# Designing an antibody Fv against an S1 motif domain

The target is the S1 motif domain of polyribonucleotide nucleotidyltransferase from Acinetobacter baumannii.

Target sequence: GKIYDGKVIRIVEFGAFVNIMPGTDGLLHISQISNERIANVTDVLKEGQEVKVQVQDVDNRGRIKLTMK

Starting Fv, numbered sequentially along each chain: VH: QVQLVQSGAEVKKPGASVKVSCKAFGYTDADYADHWVRQAPGQGLEWVGWIEDIENYTKYAQKFQGRVTMTRDTSISTAYMELSRLRSDDTAVYYCARLLISSSGRIEYVWGQGTMVTVSS VL: DIQMTQSPSSVSASVGDRVTIACRASQDVSSSLNWYQQRPGKAPQLLIYAADTLQSGVPSRFSGSGSGTDFTLTINSLQPEDFATYYCQQSLRVPFTFGGGTKLEIK

In silico complex, binder last:
Amino acid sequence: GKIYDGKVIRIVEFGAFVNIMPGTDGLLHISQISNERIANVTDVLKEGQEVKVQVQDVDNRGRIKLTMK
Amino acid sequence: QVQLVQSGAEVKKPGASVKVSCKAFGYTDADYADHWVRQAPGQGLEWVGWIEDIENYTKYAQKFQGRVTMTRDTSISTAYMELSRLRSDDTAVYYCARLLISSSGRIEYVWGQGTMVTVSS
Amino acid sequence: DIQMTQSPSSVSASVGDRVTIACRASQDVSSSLNWYQQRPGKAPQLLIYAADTLQSGVPSRFSGSGSGTDFTLTINSLQPEDFATYYCQQSLRVPFTFGGGTKLEIK
Repeated sequence: GKIYDGKVIRIVEFGAFVNIMPGTDGLLHISQISNERIANVTDVLKEGQEVKVQVQDVDNRGRIKLTMK
Repeated sequence: QVQLVQSGAEVKKPGASVKVSCKAFGYTDADYADHWVRQAPGQGLEWVGWIEDIENYTKYAQKFQGRVTMTRDTSISTAYMELSRLRSDDTAVYYCARLLISSSGRIEYVWGQGTMVTVSS
Repeated sequence: DIQMTQSPSSVSASVGDRVTIACRASQDVSSSLNWYQQRPGKAPQLLIYAADTLQSGVPSRFSGSGSGTDFTLTINSLQPEDFATYYCQQSLRVPFTFGGGTKLEIK
């Protein structure tokens, strides 16, 4: 539930990798960026942008899944 | 280790519809999206659209909007592309391609073998 | 839509040659640029993503460079299996458009 100040590191077709603390990145899936459906990740986000995100889940491989919703 | 196997070649008349299937084999816990790309004989690659893995969010290239539908049946690990109101310039090989993102952030594309769709009167 | 222009459209080269292929985007695509190899009768295969990152299993003789609108694929010391058609694709904005392709033929 904690809100992190993250930084967009890399944009991919269906989401963005966001750094939330030193050495710790998470995946922000396109479906978790906005309550409205968006056509492109880059309609809302750009590389280097600071964003507020929450950890939604951590998968079995340790990947952190993020949300902006 | 993921493989994509597409349905067989189709011959259709103008005005008909075609539904191409793309079945995934092999285990992965990577996030993914399925793209559809076509290639007319002797021509380059043309992006048709994509469907993402969580909410079945779809987006189509404008020229196909209104004629294409992409769906998934997760119970049988199969994606579909249906193209309606076919015309002769829809003749092409249709590929499904799965974009996978590993836990380390590496990108992989796995392509199906292609499905030839021929539209002739 | 973002237009992707490849040059040259074809090139003849010998085994051992160094070949470069250019790709230009009509708008800034940052580093969101993929390169694919397609052998005759086969599906395309990813060579490079994010402009310069080699896909796992791709030989190091392949390299990519560029950012923004101008991108290059380089093949050092061409091998017989490299005779194929090469495509760039921008992956920043829908529709994820491809370049027109560059056919690499044996001289």

All structures and outcomes here come from computation, not from measurements of binding.

## 1. Heavy-chain position 30

Swapping A to V at heavy-chain position 30 leaves predicted binding about the same. Alanine grazes target R61 and R63, and valine grazes only R61. The extra carbons apparently find little to pack against, and the starting design stays.

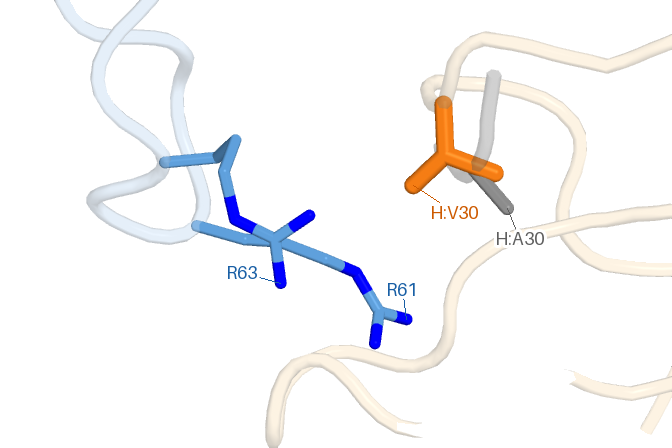
Heavy-chain A to V at position 30 near target R61 and R63, with the old side chain gray, the new one orange and target residues blue. In every panel, a dashed line is a polar contact in that particular model; the text counts only contacts that most of the models share.

## 2. Light-chain position 93

With R to H at light-chain position 93, the mutant is less likely to bind, by the model. Arginine rests against target N40, hydrogen-bonds to T42 and forms a salt bridge with D43. Histidine cannot be placed reliably, but being shorter and mostly neutral, it probably cannot replace that charge pair.

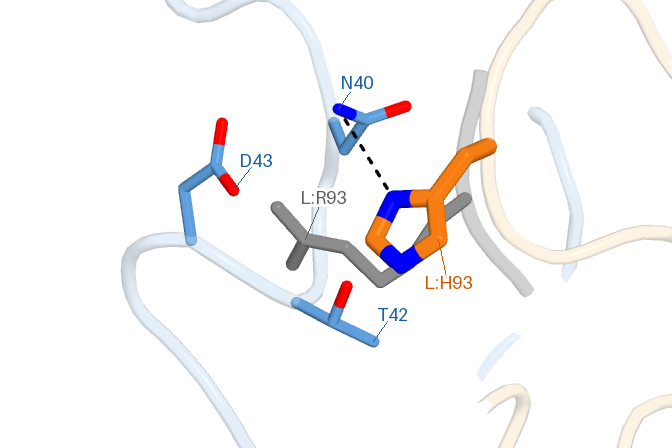
Light-chain R to H at position 93, with target N40, T42 and D43.

## 3. Heavy-chain position 31 and light-chain position 91

Combining D to Y at heavy-chain position 31 with S to G at light-chain position 91 is predicted to weaken binding. The aspartate lies against target F14, L27 and R63 and forms salt bridges with R63 and K65, while the serine contacts target E13. The mutant's pose is uncertain, and either swap could be responsible.

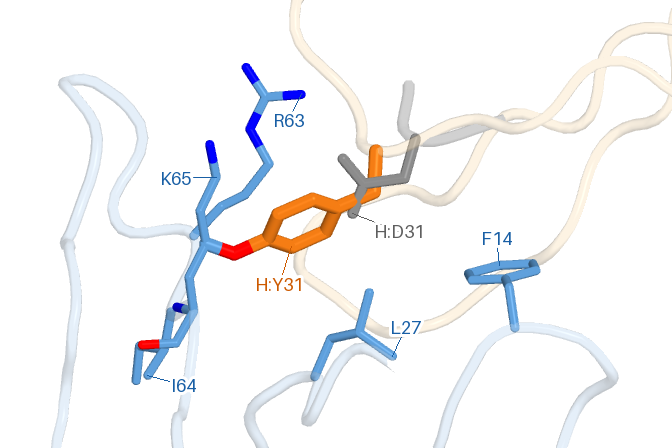
Heavy-chain D to Y at position 31, with target F14, L27, R63 and K65.

## 4. Heavy-chain positions 31 and 33

Two heavy-chain swaps, D to S at position 31 and A to E at position 33, are predicted to destabilize the complex. No dependable pose emerges. Serine cannot keep the aspartate's salt bridges, and glutamate puts a charge where alanine brushes the nonpolar ring of target F14. Both are plausible costs.

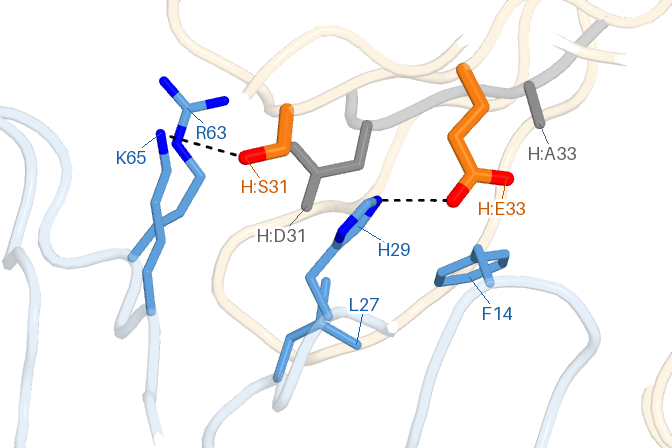
Heavy-chain D to S at position 31 and A to E at position 33, with target F14, H29, R63 and K65.

## 5. Heavy-chain position 31

On its own, D to Y at heavy-chain position 31 makes little difference to predicted binding and is not kept. The salt bridges to target R63 and K65 disappear, and tyrosine finds no lasting contact, although heavy-chain E55 gains a hydrogen bond to target Q32. Those bridges therefore seem dispensable, which points to the light-chain glycine, alone or in combination, as the trouble in mutant 3.

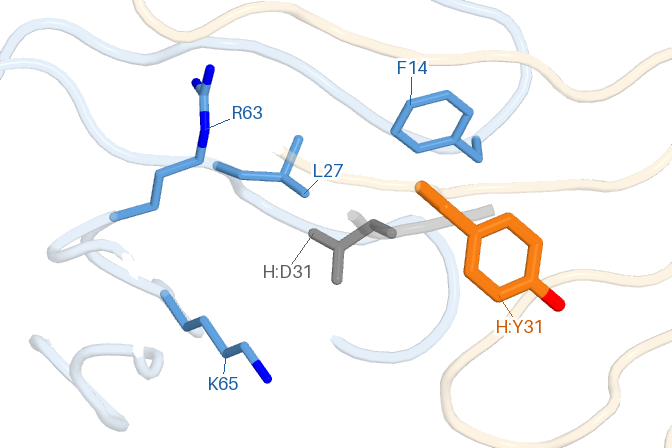
Heavy-chain D to Y at position 31, with target F14, L27, R63 and K65.

## 6. Heavy-chain positions 33 and 57

The heavy chain takes A to F at position 33 and Y to E at position 57, and is about as likely to bind as before, by the model. Phenylalanine reaches target F14, H29 and I30, well beyond alanine's range. Glutamate only skims target R37, giving up tyrosine's packing on I30 and R37 and its hydrogen bond to the I38 backbone. A gain may be cancelling a loss, and neither swap is kept.

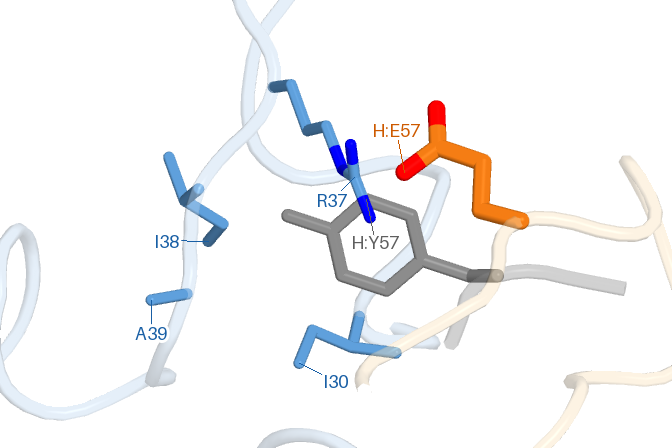
Heavy-chain Y to E at position 57, with target I30, R37, I38 and A39.

## 7. Heavy-chain position 33 and light-chain position 93

Pairing A to V at heavy-chain position 33 with R to Y at light-chain position 93 is predicted to weaken binding greatly. Neither new side chain can be located with confidence. Tyrosine cannot form arginine's salt bridge with target D43, echoing mutant 2, but a branched valine near target F14 may contribute too.

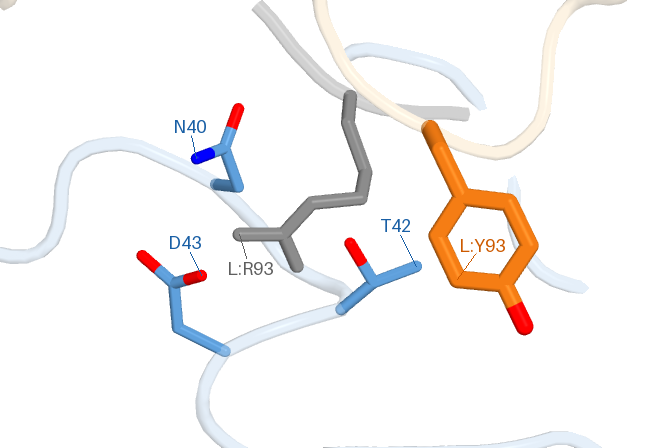
Light-chain R to Y at position 93, with target N40, T42 and D43.

## 8. Heavy-chain positions 31 and 54

Predicted stability holds level when the heavy chain carries D to Y at position 31 and I to V at position 54. This time tyrosine settles against target F14, F17, L27 and R63, while valine keeps isoleucine's contact with target H29. An aromatic ring evidently can fit here, though its packing may merely offset the lost salt bridges. The start remains the best design so far.

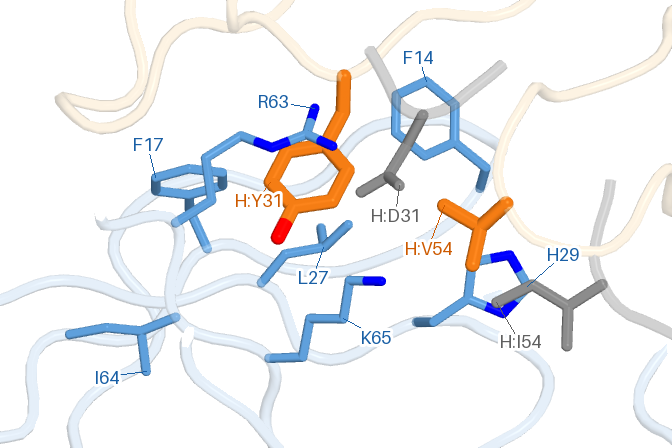
Heavy-chain D to Y at position 31 and I to V at position 54, with target F14, F17, L27, H29 and R63.

## 9. Heavy-chain positions 29 and 57

By the model, D to E at heavy-chain position 29 plus Y to H at heavy-chain position 57 makes binding less likely. The aspartate has only glancing contact with target R61 and R63, whereas the tyrosine engages target I30, R37 and I38. Without a trustworthy pose the cause is unclear, especially since mutant 6 loses the same tyrosine at no net cost.

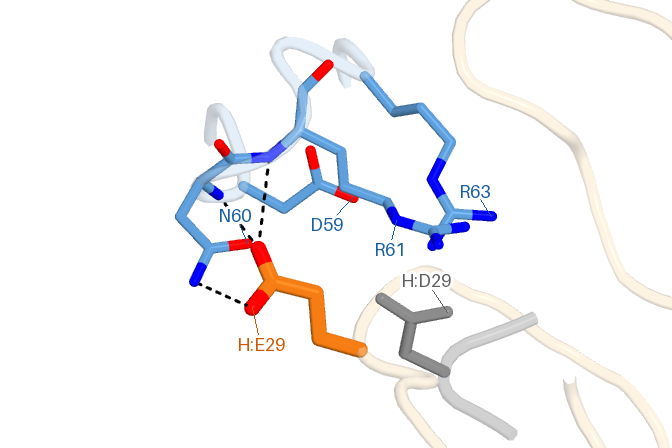
Heavy-chain D to E at position 29, with target D59, N60, R61 and R63.

## 10. Heavy-chain position 105

Swapping G to I at heavy-chain position 105, in CDR-H3, leaves predicted binding essentially unchanged. Glycine's backbone hydrogen bond to target R10 gives way to side-chain packing on target F17 and D25. The exchange appears to be even, and glycine stays.

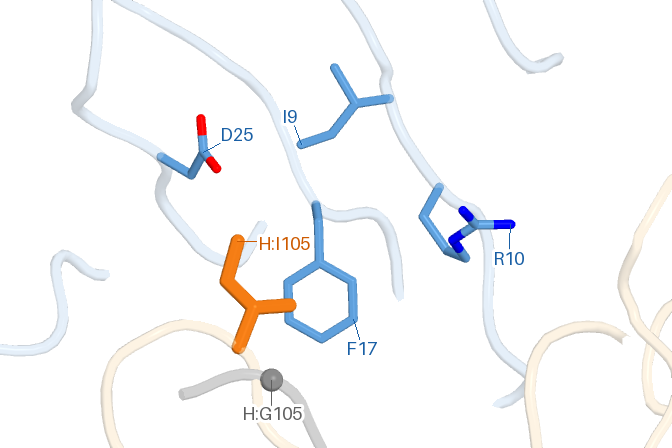
Heavy-chain G to I at position 105, with target I9, R10, F17 and D25.

## 11. Heavy-chain position 105

Swapping G to L at heavy-chain position 105 is predicted to strengthen binding, giving a new best design so far. Leucine also gives up the hydrogen bond to target R10, but it spreads over target F17, D25, G26 and R63. Because isoleucine is just as large and nonpolar, shape is the likely difference: leucine branches farther from the backbone and may fit this surface more easily.

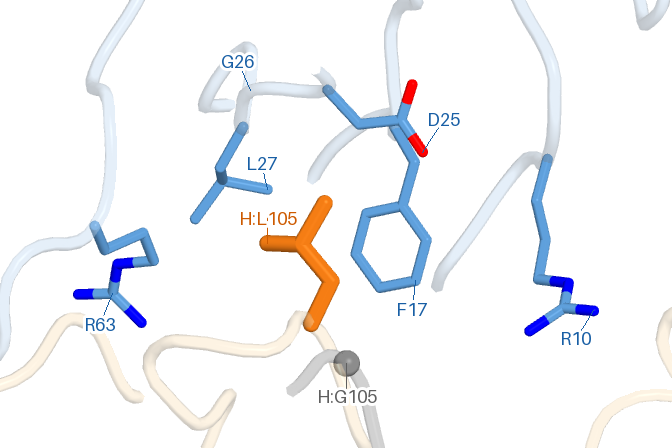
Heavy-chain G to L at position 105, with target R10, F17, D25, G26 and R63.

## 12. Heavy-chain position 31 and light-chain position 32

Together, D to F at heavy-chain position 31 and S to F at light-chain position 32 are predicted to stabilize the complex greatly, and both are carried forward. Heavy-chain F31 trades the salt bridges for packing against target F14, F17, L27 and R63, a largely nonpolar patch suited to a ring. Light-chain F32 covers target I11 and T42, where serine hardly reaches I11.

The pose also shifts. Heavy-chain H35 gains a hydrogen bond to target E13, for example, while heavy-chain D53 loses one to target H29. Burying more nonpolar surface is a reasonable explanation, but neither ring can take the credit alone.

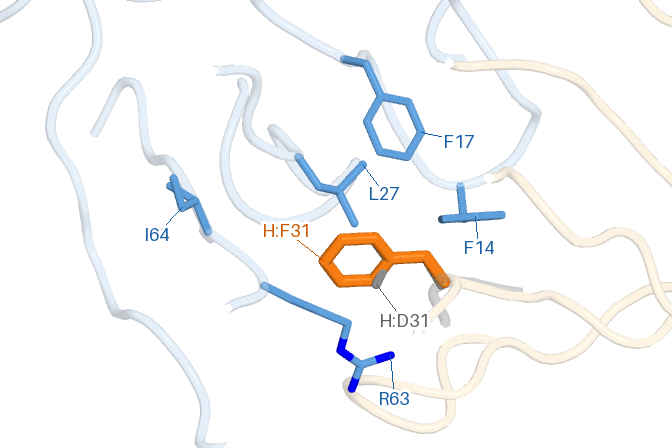
Heavy-chain D to F at position 31, with the old binder laid onto the new pose beside target F14, F17, L27 and R63.

## 13. Heavy-chain position 103

With S to K at heavy-chain position 103, the mutant is neither more nor less likely to bind, by the model. Both side chains make only faint contact with target D25. A nearby opposite charge does not guarantee a salt bridge, and serine is retained.

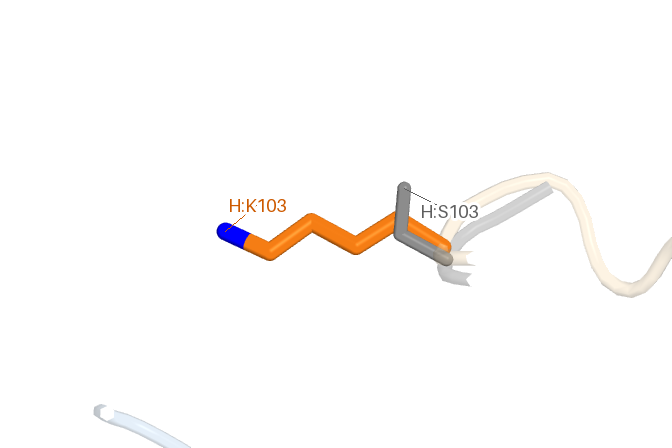
Heavy-chain S to K at position 103, with no target residue close enough to be drawn.

## 14. Heavy-chain position 101 and light-chain position 92

The mutant with I to V at heavy-chain position 101 and L to Y at light-chain position 92 is more likely to bind, by the model, and becomes the best design so far. Valine touches target F17 as isoleucine does. Tyrosine preserves leucine's packing and backbone hydrogen bond with target T42. These unchanged contacts do not explain the gain or show which swap supplies it.

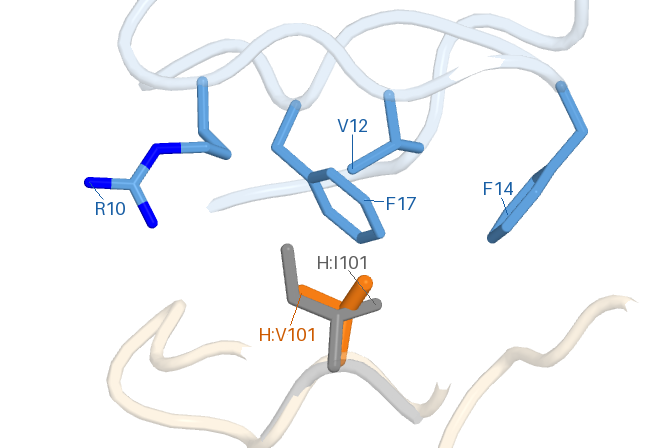
Heavy-chain I to V at position 101, with target R10, V12, F14 and F17.

## 15. Heavy-chain positions 31 and 105

In the heavy chain, F to W at position 31 with L to G at position 105 is predicted to weaken binding. Tryptophan keeps phenylalanine's partners and extends to target I64 and K65. Leucine, in the current pose, lies against target I9, R10 and F17 and makes a backbone hydrogen bond to R10; glycine keeps only that bond. The lost packing is the likelier cause given mutant 11, though tryptophan's own effect is unknown.

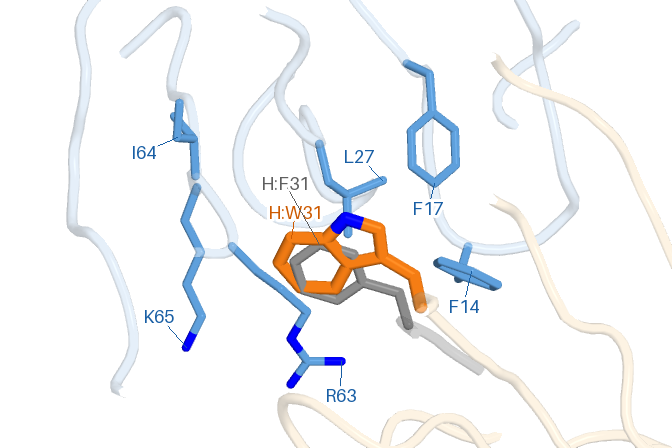
Heavy-chain F to W at position 31, with target F14, F17, L27, R63, I64 and K65.

## 16. Light-chain positions 92 and 93

Two light-chain swaps, Y to T at position 92 and R to F at position 93, are predicted to destabilize the complex. Threonine maintains the contacts with target T42, and phenylalanine still meets target N40, but the salt bridge to D43 is gone. That loss fits the other replacements of this arginine, although threonine may share the blame.

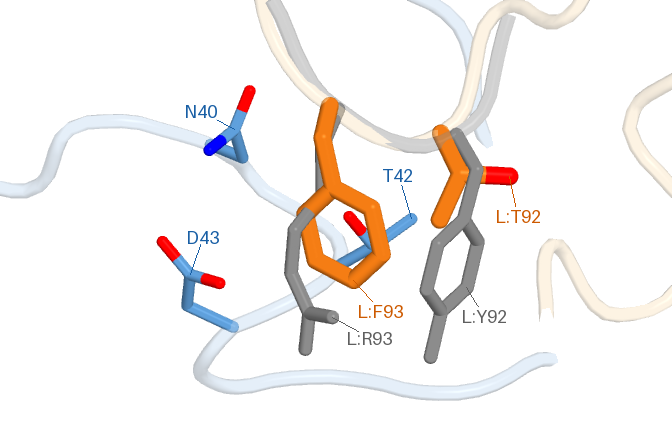
Light-chain Y to T at position 92 and R to F at position 93, with target N40, T42 and D43.

## 17. Heavy-chain position 105 and light-chain position 94

Combining L to G at heavy-chain position 105 with V to A at light-chain position 94 makes binding less likely, by the model. Alanine retains valine's hydrogen bond to target N40, which uses the binder's backbone. Glycine again removes the packing on target I9, R10 and F17, probably the larger cost.

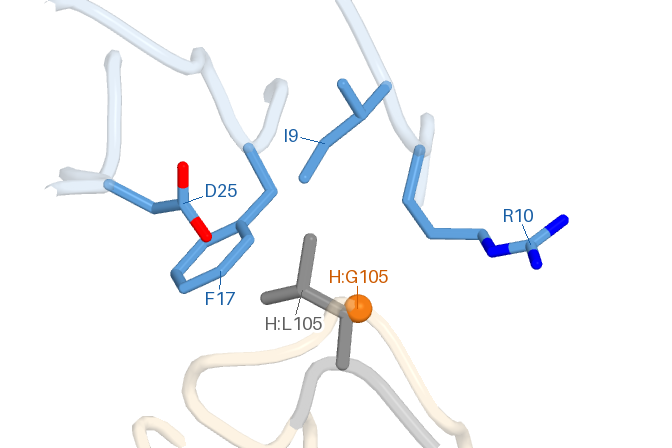
Heavy-chain L to G at position 105, with target I9, R10, F17 and D25.

## 18. Heavy-chain positions 31 and 105

The heavy-chain pair F to Y at position 31 and L to G at position 105 is predicted to weaken binding. Tyrosine matches phenylalanine's contacts with target F14, F17, L27 and R63, while glycine holds only its backbone hydrogen bond to target R10. The missing leucine is common to mutants 15, 17 and 18, making it the simplest explanation for all three.

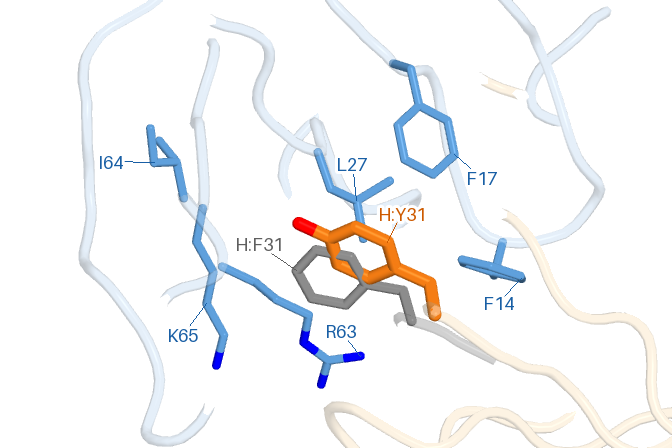
Heavy-chain F to Y at position 31, with target F14, F17, L27 and R63.

## What this target wants from a binder

The best design overall is mutant 14, which is far more likely to bind than the start, by the model. It carries heavy-chain F31, V101 and L105 and light-chain F32 and Y92.

Final sequence: VH: QVQLVQSGAEVKKPGASVKVSCKAFGYTDAFYADHWVRQAPGQGLEWVGWIEDIENYTKYAQKFQGRVTMTRDTSISTAYMELSRLRSDDTAVYYCARLLVSSSLRIEYVWGQGTMVTVSS VL: DIQMTQSPSSVSASVGDRVTIACRASQDVSSFLNWYQQRPGKAPQLLIYAADTLQSGVPSRFSGSGSGTDFTLTINSLQPEDFATYYCQQSYRVPFTFGGGTKLEIK

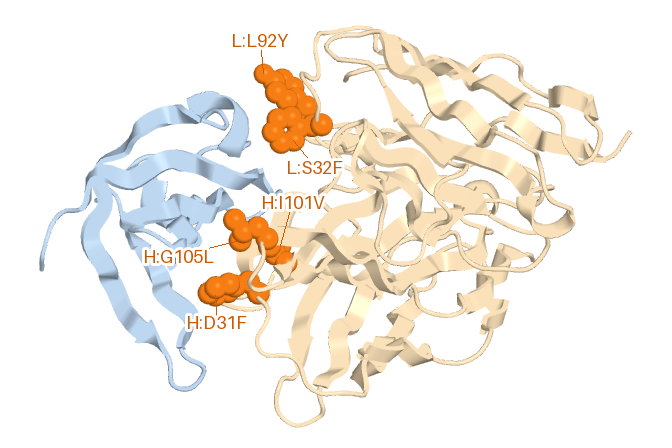
The whole final complex, with the target pale blue, the binder pale orange and side chains that differ from the start as orange spheres.

The predictions favor nonpolar side chains that cover the target's surface around F14 and F17. The clearest case is leucine at heavy-chain position 105, the only swap that helps in isolation; isoleucine there does no better than glycine. They also favor phenylalanine at heavy-chain position 31, against target F14, F17, L27 and R63, paired with phenylalanine at light-chain position 32, against target I11, T42 and E47. A ring at heavy-chain position 31 is not automatically a gain, since tyrosine alone changes little. Heavy-chain V101 and light-chain Y92 are likewise supported only as a pair.

Around this packing, the predictions favor keeping arginine at light-chain position 93, opposite target D43, as every mutant that replaces it fares worse. The final model also has hydrogen bonds from heavy-chain H35 to target E13 and from heavy-chain E52 to target H29, though no swap tests those positions.

The changes to avoid, by the model, are returning heavy-chain L105 to glycine, replacing light-chain R93 with a neutral ring and, less certainly, putting glycine at light-chain position 91. Little is predicted to come from added bulk or charge at the fringe, such as valine at heavy-chain position 30 or lysine at heavy-chain position 103.